How does a binder get a grip on a patch of flexible methionines and aromatic rings, bordered by arginines and lysines? Oily side chains offer little directional guidance, and charged ones are costly to pull out of water. That is the problem this TfoX/Sxy family protein poses for a nanobody. Every structure and outcome here is computed, with no measured affinity behind it.

The target: MAWEKPSQELIDALEAVTPPPPVERRKMFGMPACFVNGYMFAGVFGHTIMLRLPEAEREKLLRNGGEPFAPMGRTMREYVCPPPSLVADRAKLRPWIKKAQAYAESLPPKQPKPRKGVAASRKPPRP

The starting nanobody: QVQLVESGGGLVQPGGSLRLSCAASGFLLRLYYNSWVRQAPGEGFEWVSSISGDGNIQDGDSAKGRFTTSRDDAKNTLYLQMSNLQPEDTGVYYCATTDDEGPPFLFDSWGQGTQVTVSS

A model of the two together, with the target as the first chain:
């Protein structure tokens, strides 16, 4: 799957619903994303947005026209893409962004990124 | 200090070959998801290929059949062997890494890139 350049409208839509600090904004190769406590919880990919959510909330979106998030053939089980109608409506999207933030905040503290020498001795366990 | 340094780019004729290298320091590549990404002049980024920490390789459409990604864990270096290069392969090639638990295209670190130019 090739990367598609996101529209400025989609970038602006995510930006408009991005919560304030402690949420961090990052932009990686033209695709903005939201982080909290080192966890990504929302972002732009191609022509849509992905959210990291608990299973019950992901199932709600999937039943209502959302789709699984599987970039480059790798299914990201904790992520979901909301339906286009929800992505286009900031007032409806904003509560879902807040749910994604809360989920990320509930996760165990993320280990700091490894540095020279330390990385060799400190790889976190895989789930 | 975390650093990724790409090298091996250059000018080649159509049908030619190049081997790109990405040397990592400050962390081990095998603990992360590693990718090659490219950008043609005036265009967006295109995913080329990736290798997971466990060695599983995924190729984008542009790479299938022509490019081979590999990693030398002893040298902590990522490679891209490119063959049968065409003018549309011209661009700046970056290596990038992300946490194994995150989306493979939202990179935490990337280098400054190496230029590949394919022209007659």
């Amino acid at each position: 799957m090739a990367w598609e350049k996101p529209s400025q409208e989609l970038i602006d839509a995510l930006e408009a619903v991005t919560p304030p600090p402690p949420v961090e904004r990052r932009k990686m190769f033209g695709m903005p994303a939201c982080f909290v406590n080192g966890y990504m919880f929302a972002g732009v990919f191609g022509h849509t947005i992905m959210l990291r959510l608990p299973e019950a909330e992901r199932e709600k979106l999937l039943r209502n026209g959302g789709e699984p998030f599987a970039p480059m053939g790798r299914t990201m089980r904790e992520y979901v893409c909301p339906p286009p109608s929800l992505v286009a409506d900031r007032a409806k999207l904003r509560p879902w962004i807040k749910k994604a933030q809360a989920y990320a905040e509930s996760l165990p503290p993320k280990q700091p990124k490894p540095r020279k020498g330390v990385a060799a001795s400190r790889k976190p366990p895989r789930p | 200090q975390v650093q990724l340094v790409e090298s091996g780019g250059g000018l080649v004729q159509p049908g030619g070959s190049l081997r790109l290298s990405c040397a990592a320091s400050g962390f081990l590549l095998r603990l992360y998801y590693n990718s090659w990404v490219r950008q043609a002049p005036g265009e967006g980024f295109e995913w080329v290929s990736s290798i997971s920490g466990d060695g599983n390789i995924q190729d984008g459409d542009s790479a299938k059949g022509r490019f081979t990604t590999s990693r030398d864990d002893a040298k902590n270096t990522l490679y891209l062997q490119m063959s049968n290069l065409q003018p549309e392969d011209t661009g700046v090639y970056y290596c990038a890494t992300t946490d194994d638990e995150g989306p493979p295209f939202l990179f935490d670190s990337w280098g400054q890139g190496t230029q590949v130019t394919v022209s007659s």

Numbering runs sequentially along each chain, without an antibody scheme. Each round makes replacements in the parent sequence, the best nanobody so far.

Q: The starting nanobody has no reliable pose, so the partners of its CDR3 residue Pro103 are unknown. Would ordering Pro103 to Glu give me a better binder?

A: Yes, a better binder is predicted, and it becomes the parent sequence. Glu103 forms a salt bridge with target Arg52, which probably helps anchor the loop.

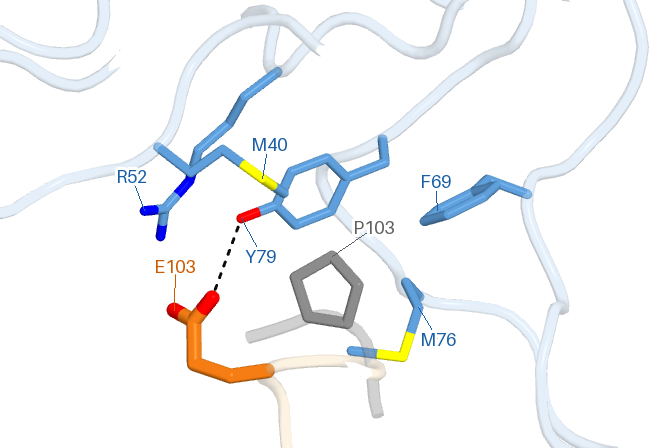
Pro103 to Glu, with the old side chain gray, the new one orange, and target residues including Arg52 and Tyr79 blue. Here and below, any dashes link polar atoms that lie close in one sampled model; the discussion ignores those that don't recur across predictions.

Q: Ser50 in CDR2 grazes target Met72, while Phe105 in CDR3 nestles among target Trp3, Met28, Phe45, Phe69 and their hydrophobic neighbors. Would Ser50 to His plus Phe105 to Gly outcompete the parent sequence?

A: No, it is predicted to lose. No reliable pose emerges. Glycine plausibly leaves the hydrophobic pocket empty, though the histidine may share the blame.

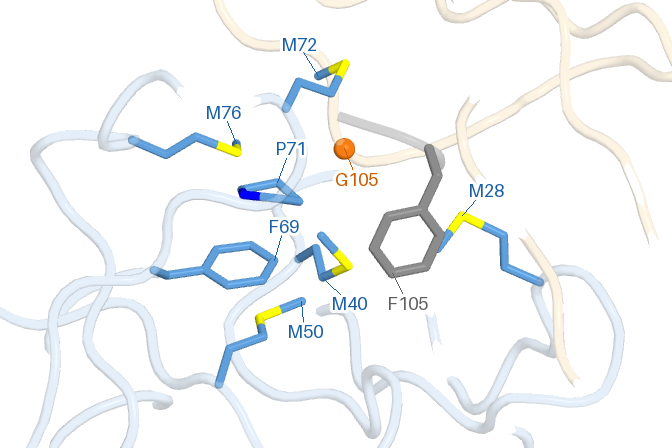
Phe105 to Gly, near target Met28, Phe69 and Pro71.

Q: Glu103 pairs with target Arg52. In the model, does Glu103 to Trp tighten or loosen the complex?

A: It loosens the modelled complex greatly, leaving no trustworthy pose. Tryptophan adds bulk and cannot make the salt bridge, which suggests that the charge matters.

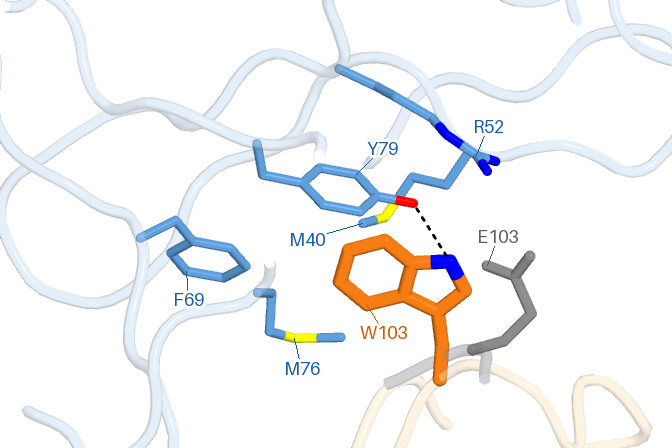
Glu103 to Trp, near target Arg52, Met76 and Tyr79.

Q: In CDR3, Gly102 brushes target Met76, and Leu106 rests on target Met28 and Phe35. Would ordering Gly102 to Asp with Leu106 to Trp give me a better binder?

A: Yes, by prediction, and both carry forward. Asp102 only skims target Met76 and Tyr79. Trp106 keeps leucine's partners and adds target Arg26, Lys27, Ala33 and Met40, while binder Phe107 gains contacts and Tyr33 loses some. Broader packing may explain the gain, but neither replacement is tested alone.

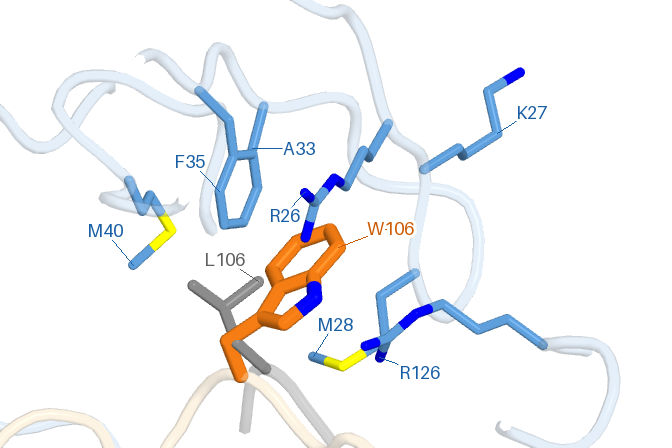
Leu106 to Trp, near target Arg26, Met28, Phe35 and Met40.

Q: Leu28 in CDR1 leans on target Lys116, and Ser109 in CDR3 has no lasting partner. Would Leu28 to Tyr plus Ser109 to Gly outcompete the parent sequence?

A: Plausibly not; the predictions look evenly matched, so the parent sequence stays. Neither new residue holds onto the target, suggesting that leucine's contact is dispensable.

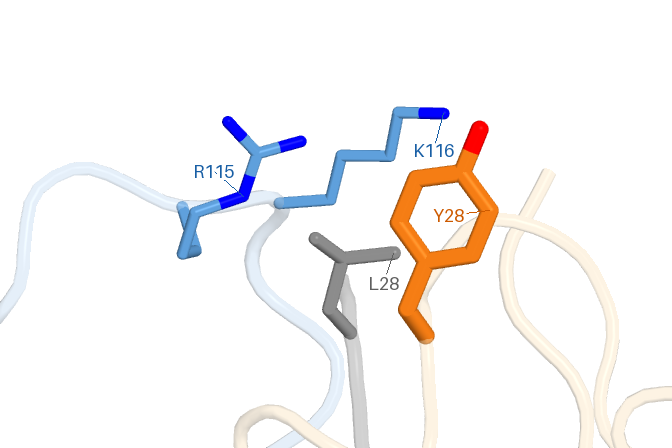
Leu28 to Tyr, near target Arg115 and Lys116.

Q: Phe105 occupies the target pocket lined by Trp3, Phe45, Phe69, Pro71 and several methionines. Does Phe105 to Ile tighten or loosen the modelled complex?

A: It loosens it in the model. Ile105 keeps the aromatic partners but loses target Met31, Met40 and Met50. In this version of the loop, the smaller side chain seems to fill the pocket less well.

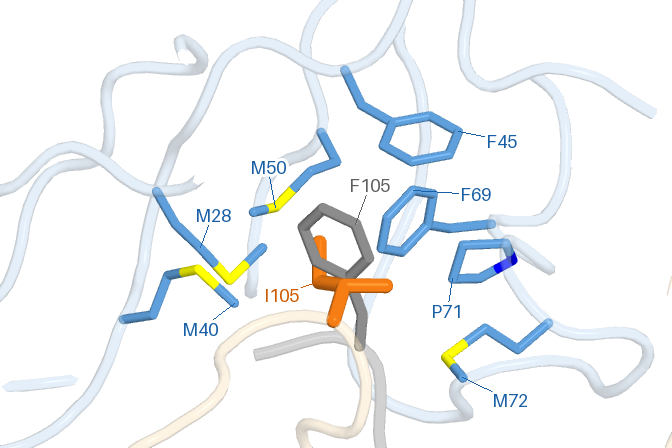
Phe105 to Ile, near target Met40, Phe45 and Met50.

Q: Tyr33 in CDR1 touches target Met72. In CDR3, Pro104 touches target Met72 and Met76, and Asp108 has no regular partner. Would ordering Tyr33 to Asn, Pro104 to Met and Asp108 to Met improve my binder?

A: No, a far worse binder is predicted, without a dependable pose. Lost packing around target Met72 or a floppier loop could be responsible, but the effects cannot be separated.

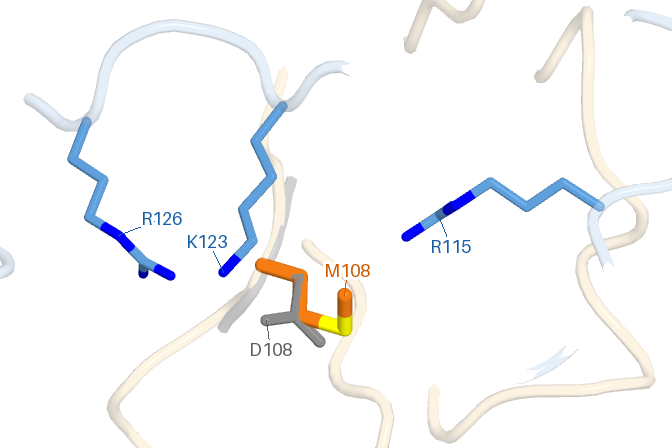
Asp108 to Met, laid onto the parent sequence's pose near target Arg115, Lys123 and Arg126.

Q: Ser35 in CDR1 grazes target Met72, Phe105 fills the pocket, and Phe107 in CDR3 meets target Trp3, Met28, Phe29 and Met72. Would Ser35 to His, Phe105 to Ser and Phe107 to Leu together outcompete the parent sequence?

A: No, the variant is expected to lose. It cannot be placed reliably, perhaps because removing both rings strips away too much hydrophobic surface.

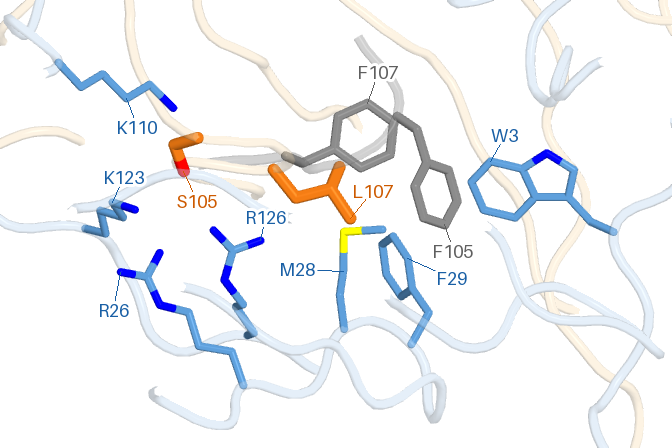
Phe105 to Ser and Phe107 to Leu, laid onto the parent sequence's pose near target Trp3, Met28 and Phe29.

Q: Leu28 touches target Lys116, Phe105 sits in the pocket, and Trp106 covers the target strands around Met28 and Phe35. Do Leu28 to Thr, Phe105 to Ala and Trp106 to Ile tighten or loosen the complex?

A: They loosen the modelled complex, and the pose moves. Thr28 and Ala105 make only glancing contacts, while Ile106 holds target Met28 and Met40. Alanine is probably too small for the pocket, though its effect is not isolated.

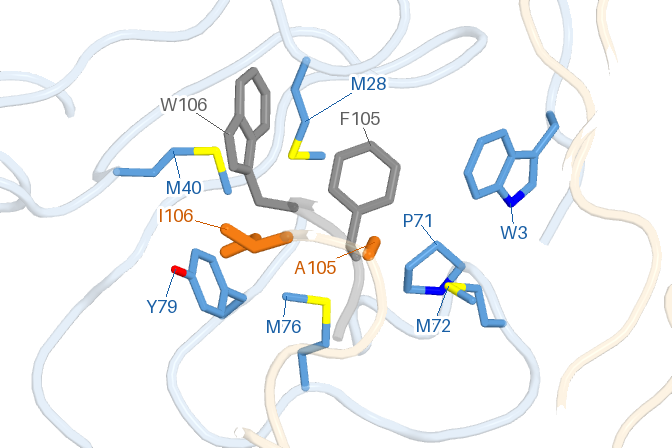
Phe105 to Ala and Trp106 to Ile, near target Met28, Met40 and Met72.

Q: Phe105's pocket partners include target Met28, Met31, Phe45 and Phe69. Would ordering Phe105 to Trp give me a better binder?

A: Yes, the prediction improves, and this becomes the parent sequence. Trp105 gives up target Met28 and Met31 but reaches Met72, Met76 and Tyr79. Pliable methionines may mold themselves around the larger ring.

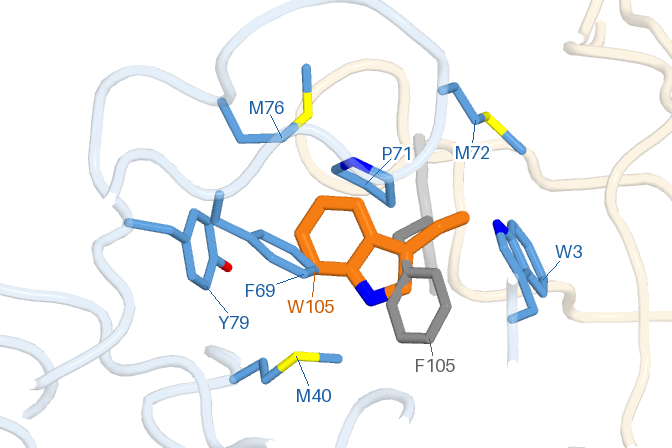
Phe105 to Trp, near target Met72, Met76 and Tyr79.

Q: Phe27 in CDR1 has no persistent target contact. Would Phe27 to Val outcompete the parent sequence?

A: Plausibly not; they are computed to be about even, and Phe27 stays. Val27 merely brushes target Lys116, so this position appears to contribute little here.

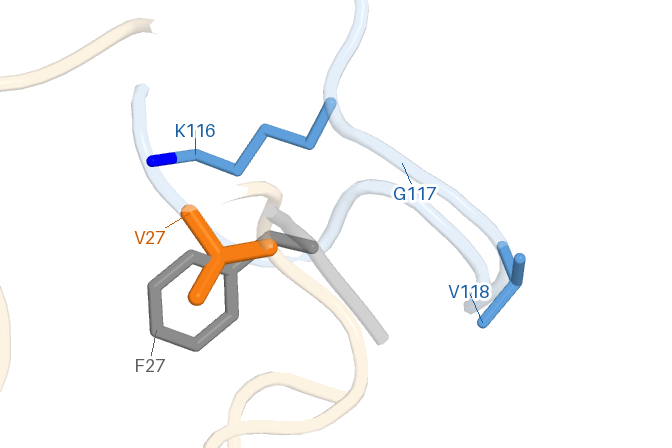
Phe27 to Val, near target Lys116, Gly117 and Val118.

Q: Leu28 now skims target Gly117, while Trp105 spans the pocket, touching target Trp3, Met50 and Tyr79 among others. Do Leu28 to Thr and Trp105 to Ile tighten or loosen the complex?

A: They loosen the modelled complex greatly. The binder shifts, Thr28 finds no stable partner, and Ile105 lacks tryptophan's contacts with target Trp3, Phe45, Met50, Met76 and Tyr79. Binder Glu103 also loses its hydrogen bond to that tyrosine. An underfilled pocket in this pose is a plausible cause.

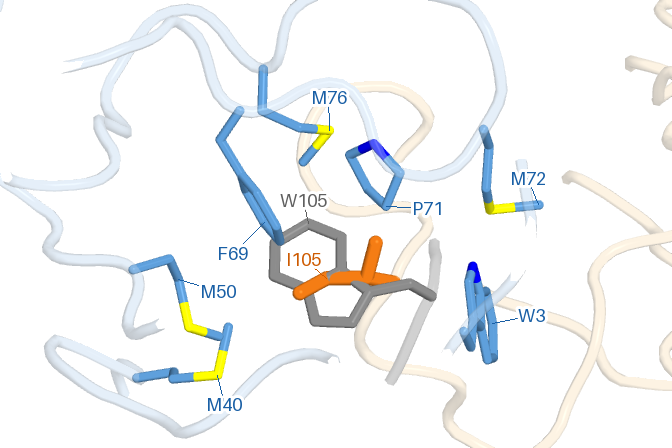
Trp105 to Ile, near target Met40, Phe69 and Pro71.

Q: Asp102 lightly touches target Met76. Would ordering Asp102 to Val give me a better binder?

A: No, an equivalent one is predicted, so Asp102 remains. The pose shifts, but valine makes the same faint contact, suggesting that charge matters little here.

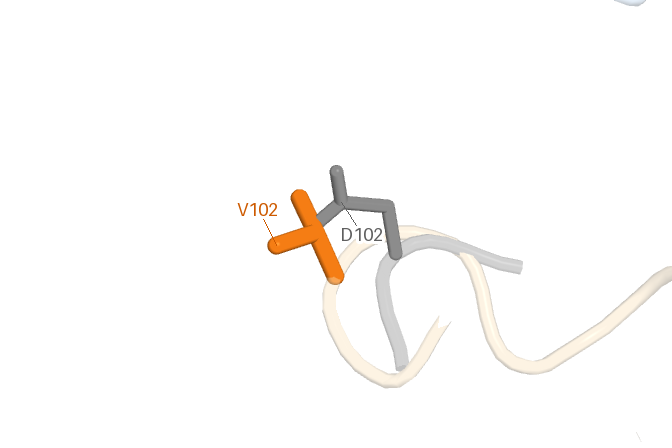
Asp102 to Val, with no target residue close enough to draw.

Q: Pro104 lies against target Met72 and Met76. Would Pro104 to His outcompete the parent sequence?

A: No, it is predicted to lose. His104 makes no lasting contact, and neighboring Trp105 lets go of target Trp3. Proline likely supplies both a compact nonpolar surface and a useful bend.

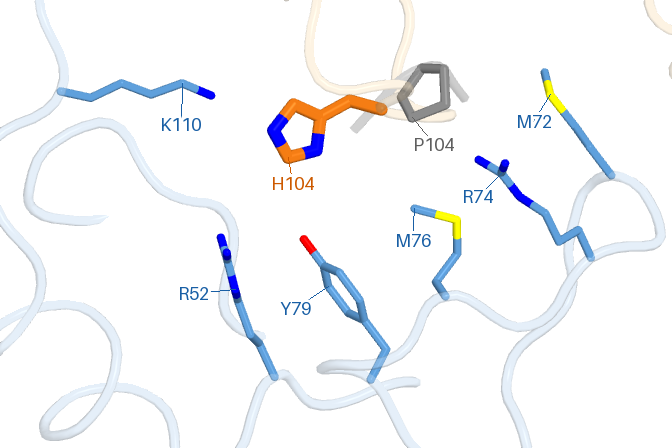
Pro104 to His, near target Met72, Arg74 and Met76.

Q: Asp99 in CDR3 forms a salt bridge with target Arg115, and Trp106 covers target Arg26, Lys27, Met28, Ala33, Phe35 and Met40. Do Asp99 to Gln and Trp106 to Ile tighten or loosen the complex?

A: They tighten the modelled complex, and both are kept. Gln99 hydrogen-bonds to the backbone of target Lys113, and Ile106 retains target Met28, Phe35 and Met40. Binder Phe27, Val37 and Tyr94 gain target Arg115, Trp3 and Phe29, respectively. The nanobody may settle better overall, though contacts are also lost and neither replacement can claim the credit.

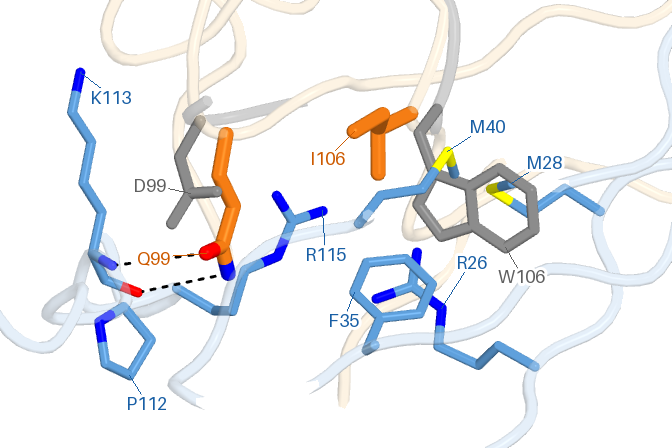
Trp106 to Ile and Asp99 to Gln, near target Phe35, Met40, Lys113 and Arg115.

Q: Asp54 in CDR2 has no steady partner, Gln99 bonds to target Lys113, and Trp105 touches target Met40, Met50, Phe69, Pro71, Met76 and Tyr79. Would ordering Asp54 to Ser, Gln99 to Asp and Trp105 to Ile improve my binder?

A: Yes, a better binder is predicted, and all three are kept. Ser54 remains unengaged, while Asp99 lies against target Lys113 with a backbone hydrogen bond. Ile105 trades target Met40, Met50 and Tyr79 for Trp3, Met31, Phe45 and Met72, and the binder's framework Phe45 and Trp47 gain target Gly30 and Gly73. Ile105 fares poorly beside Trp106 in earlier rounds, so having Ile106 next door may let it seat differently. No variant isolates that explanation.

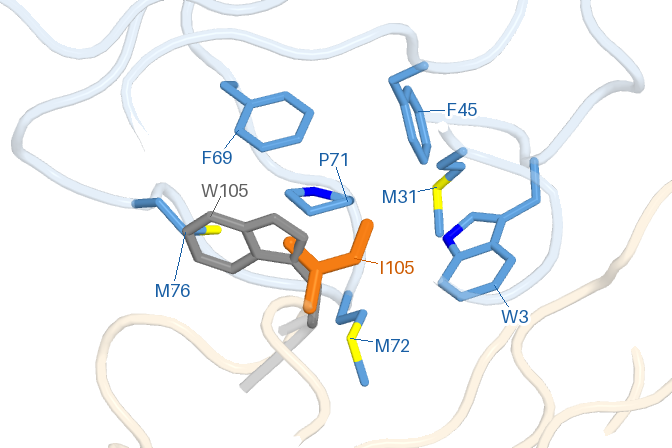
Trp105 to Ile, near target Trp3, Met31, Phe45 and Met72.

This is the best design overall, predicted to bind far better than the start, with a confidently modelled interface: QVQLVESGGGLVQPGGSLRLSCAASGFLLRLYYNSWVRQAPGEGFEWVSSISGSGNIQDGDSAKGRFTTSRDDAKNTLYLQMSNLQPEDTGVYYCATTDDEDEPIIFDSWGQGTQVTVSS

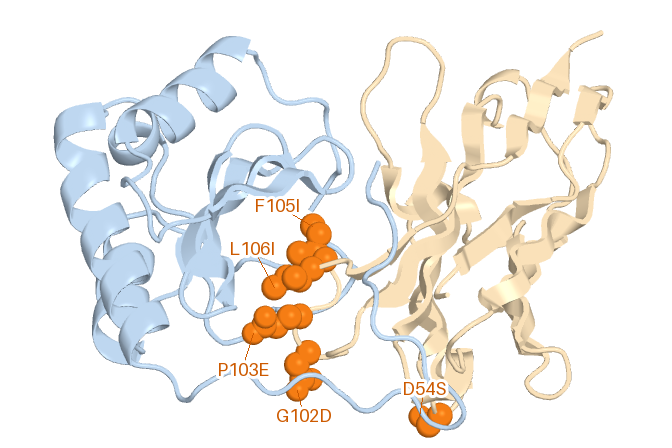
The whole final complex, with the target pale blue, the binder pale orange, and side chains that differ from the start as orange spheres.

So what does this target want? The predictions favor a hydrophobic CDR3 stretch with an acidic anchor. Glu103 pairs with target Arg52, Pro104 fits against target Met72 and Met76, and Phe107 meets target Trp3 and Phe29. Nonpolar framework residues Val37, Phe45 and Trp47 extend that surface.

Binder positions 105 and 106 need substantial hydrophobic side chains, apparently chosen as a pair. Beside Trp106, position 105 does best with tryptophan, then phenylalanine, yet the best design has isoleucine at both.

The predictions argue against trading away Glu103 or Pro104, and every variant with a tiny or polar residue at 105 loses, though always alongside other replacements. Binder positions 27, 28 and 102 appear to offer little gain.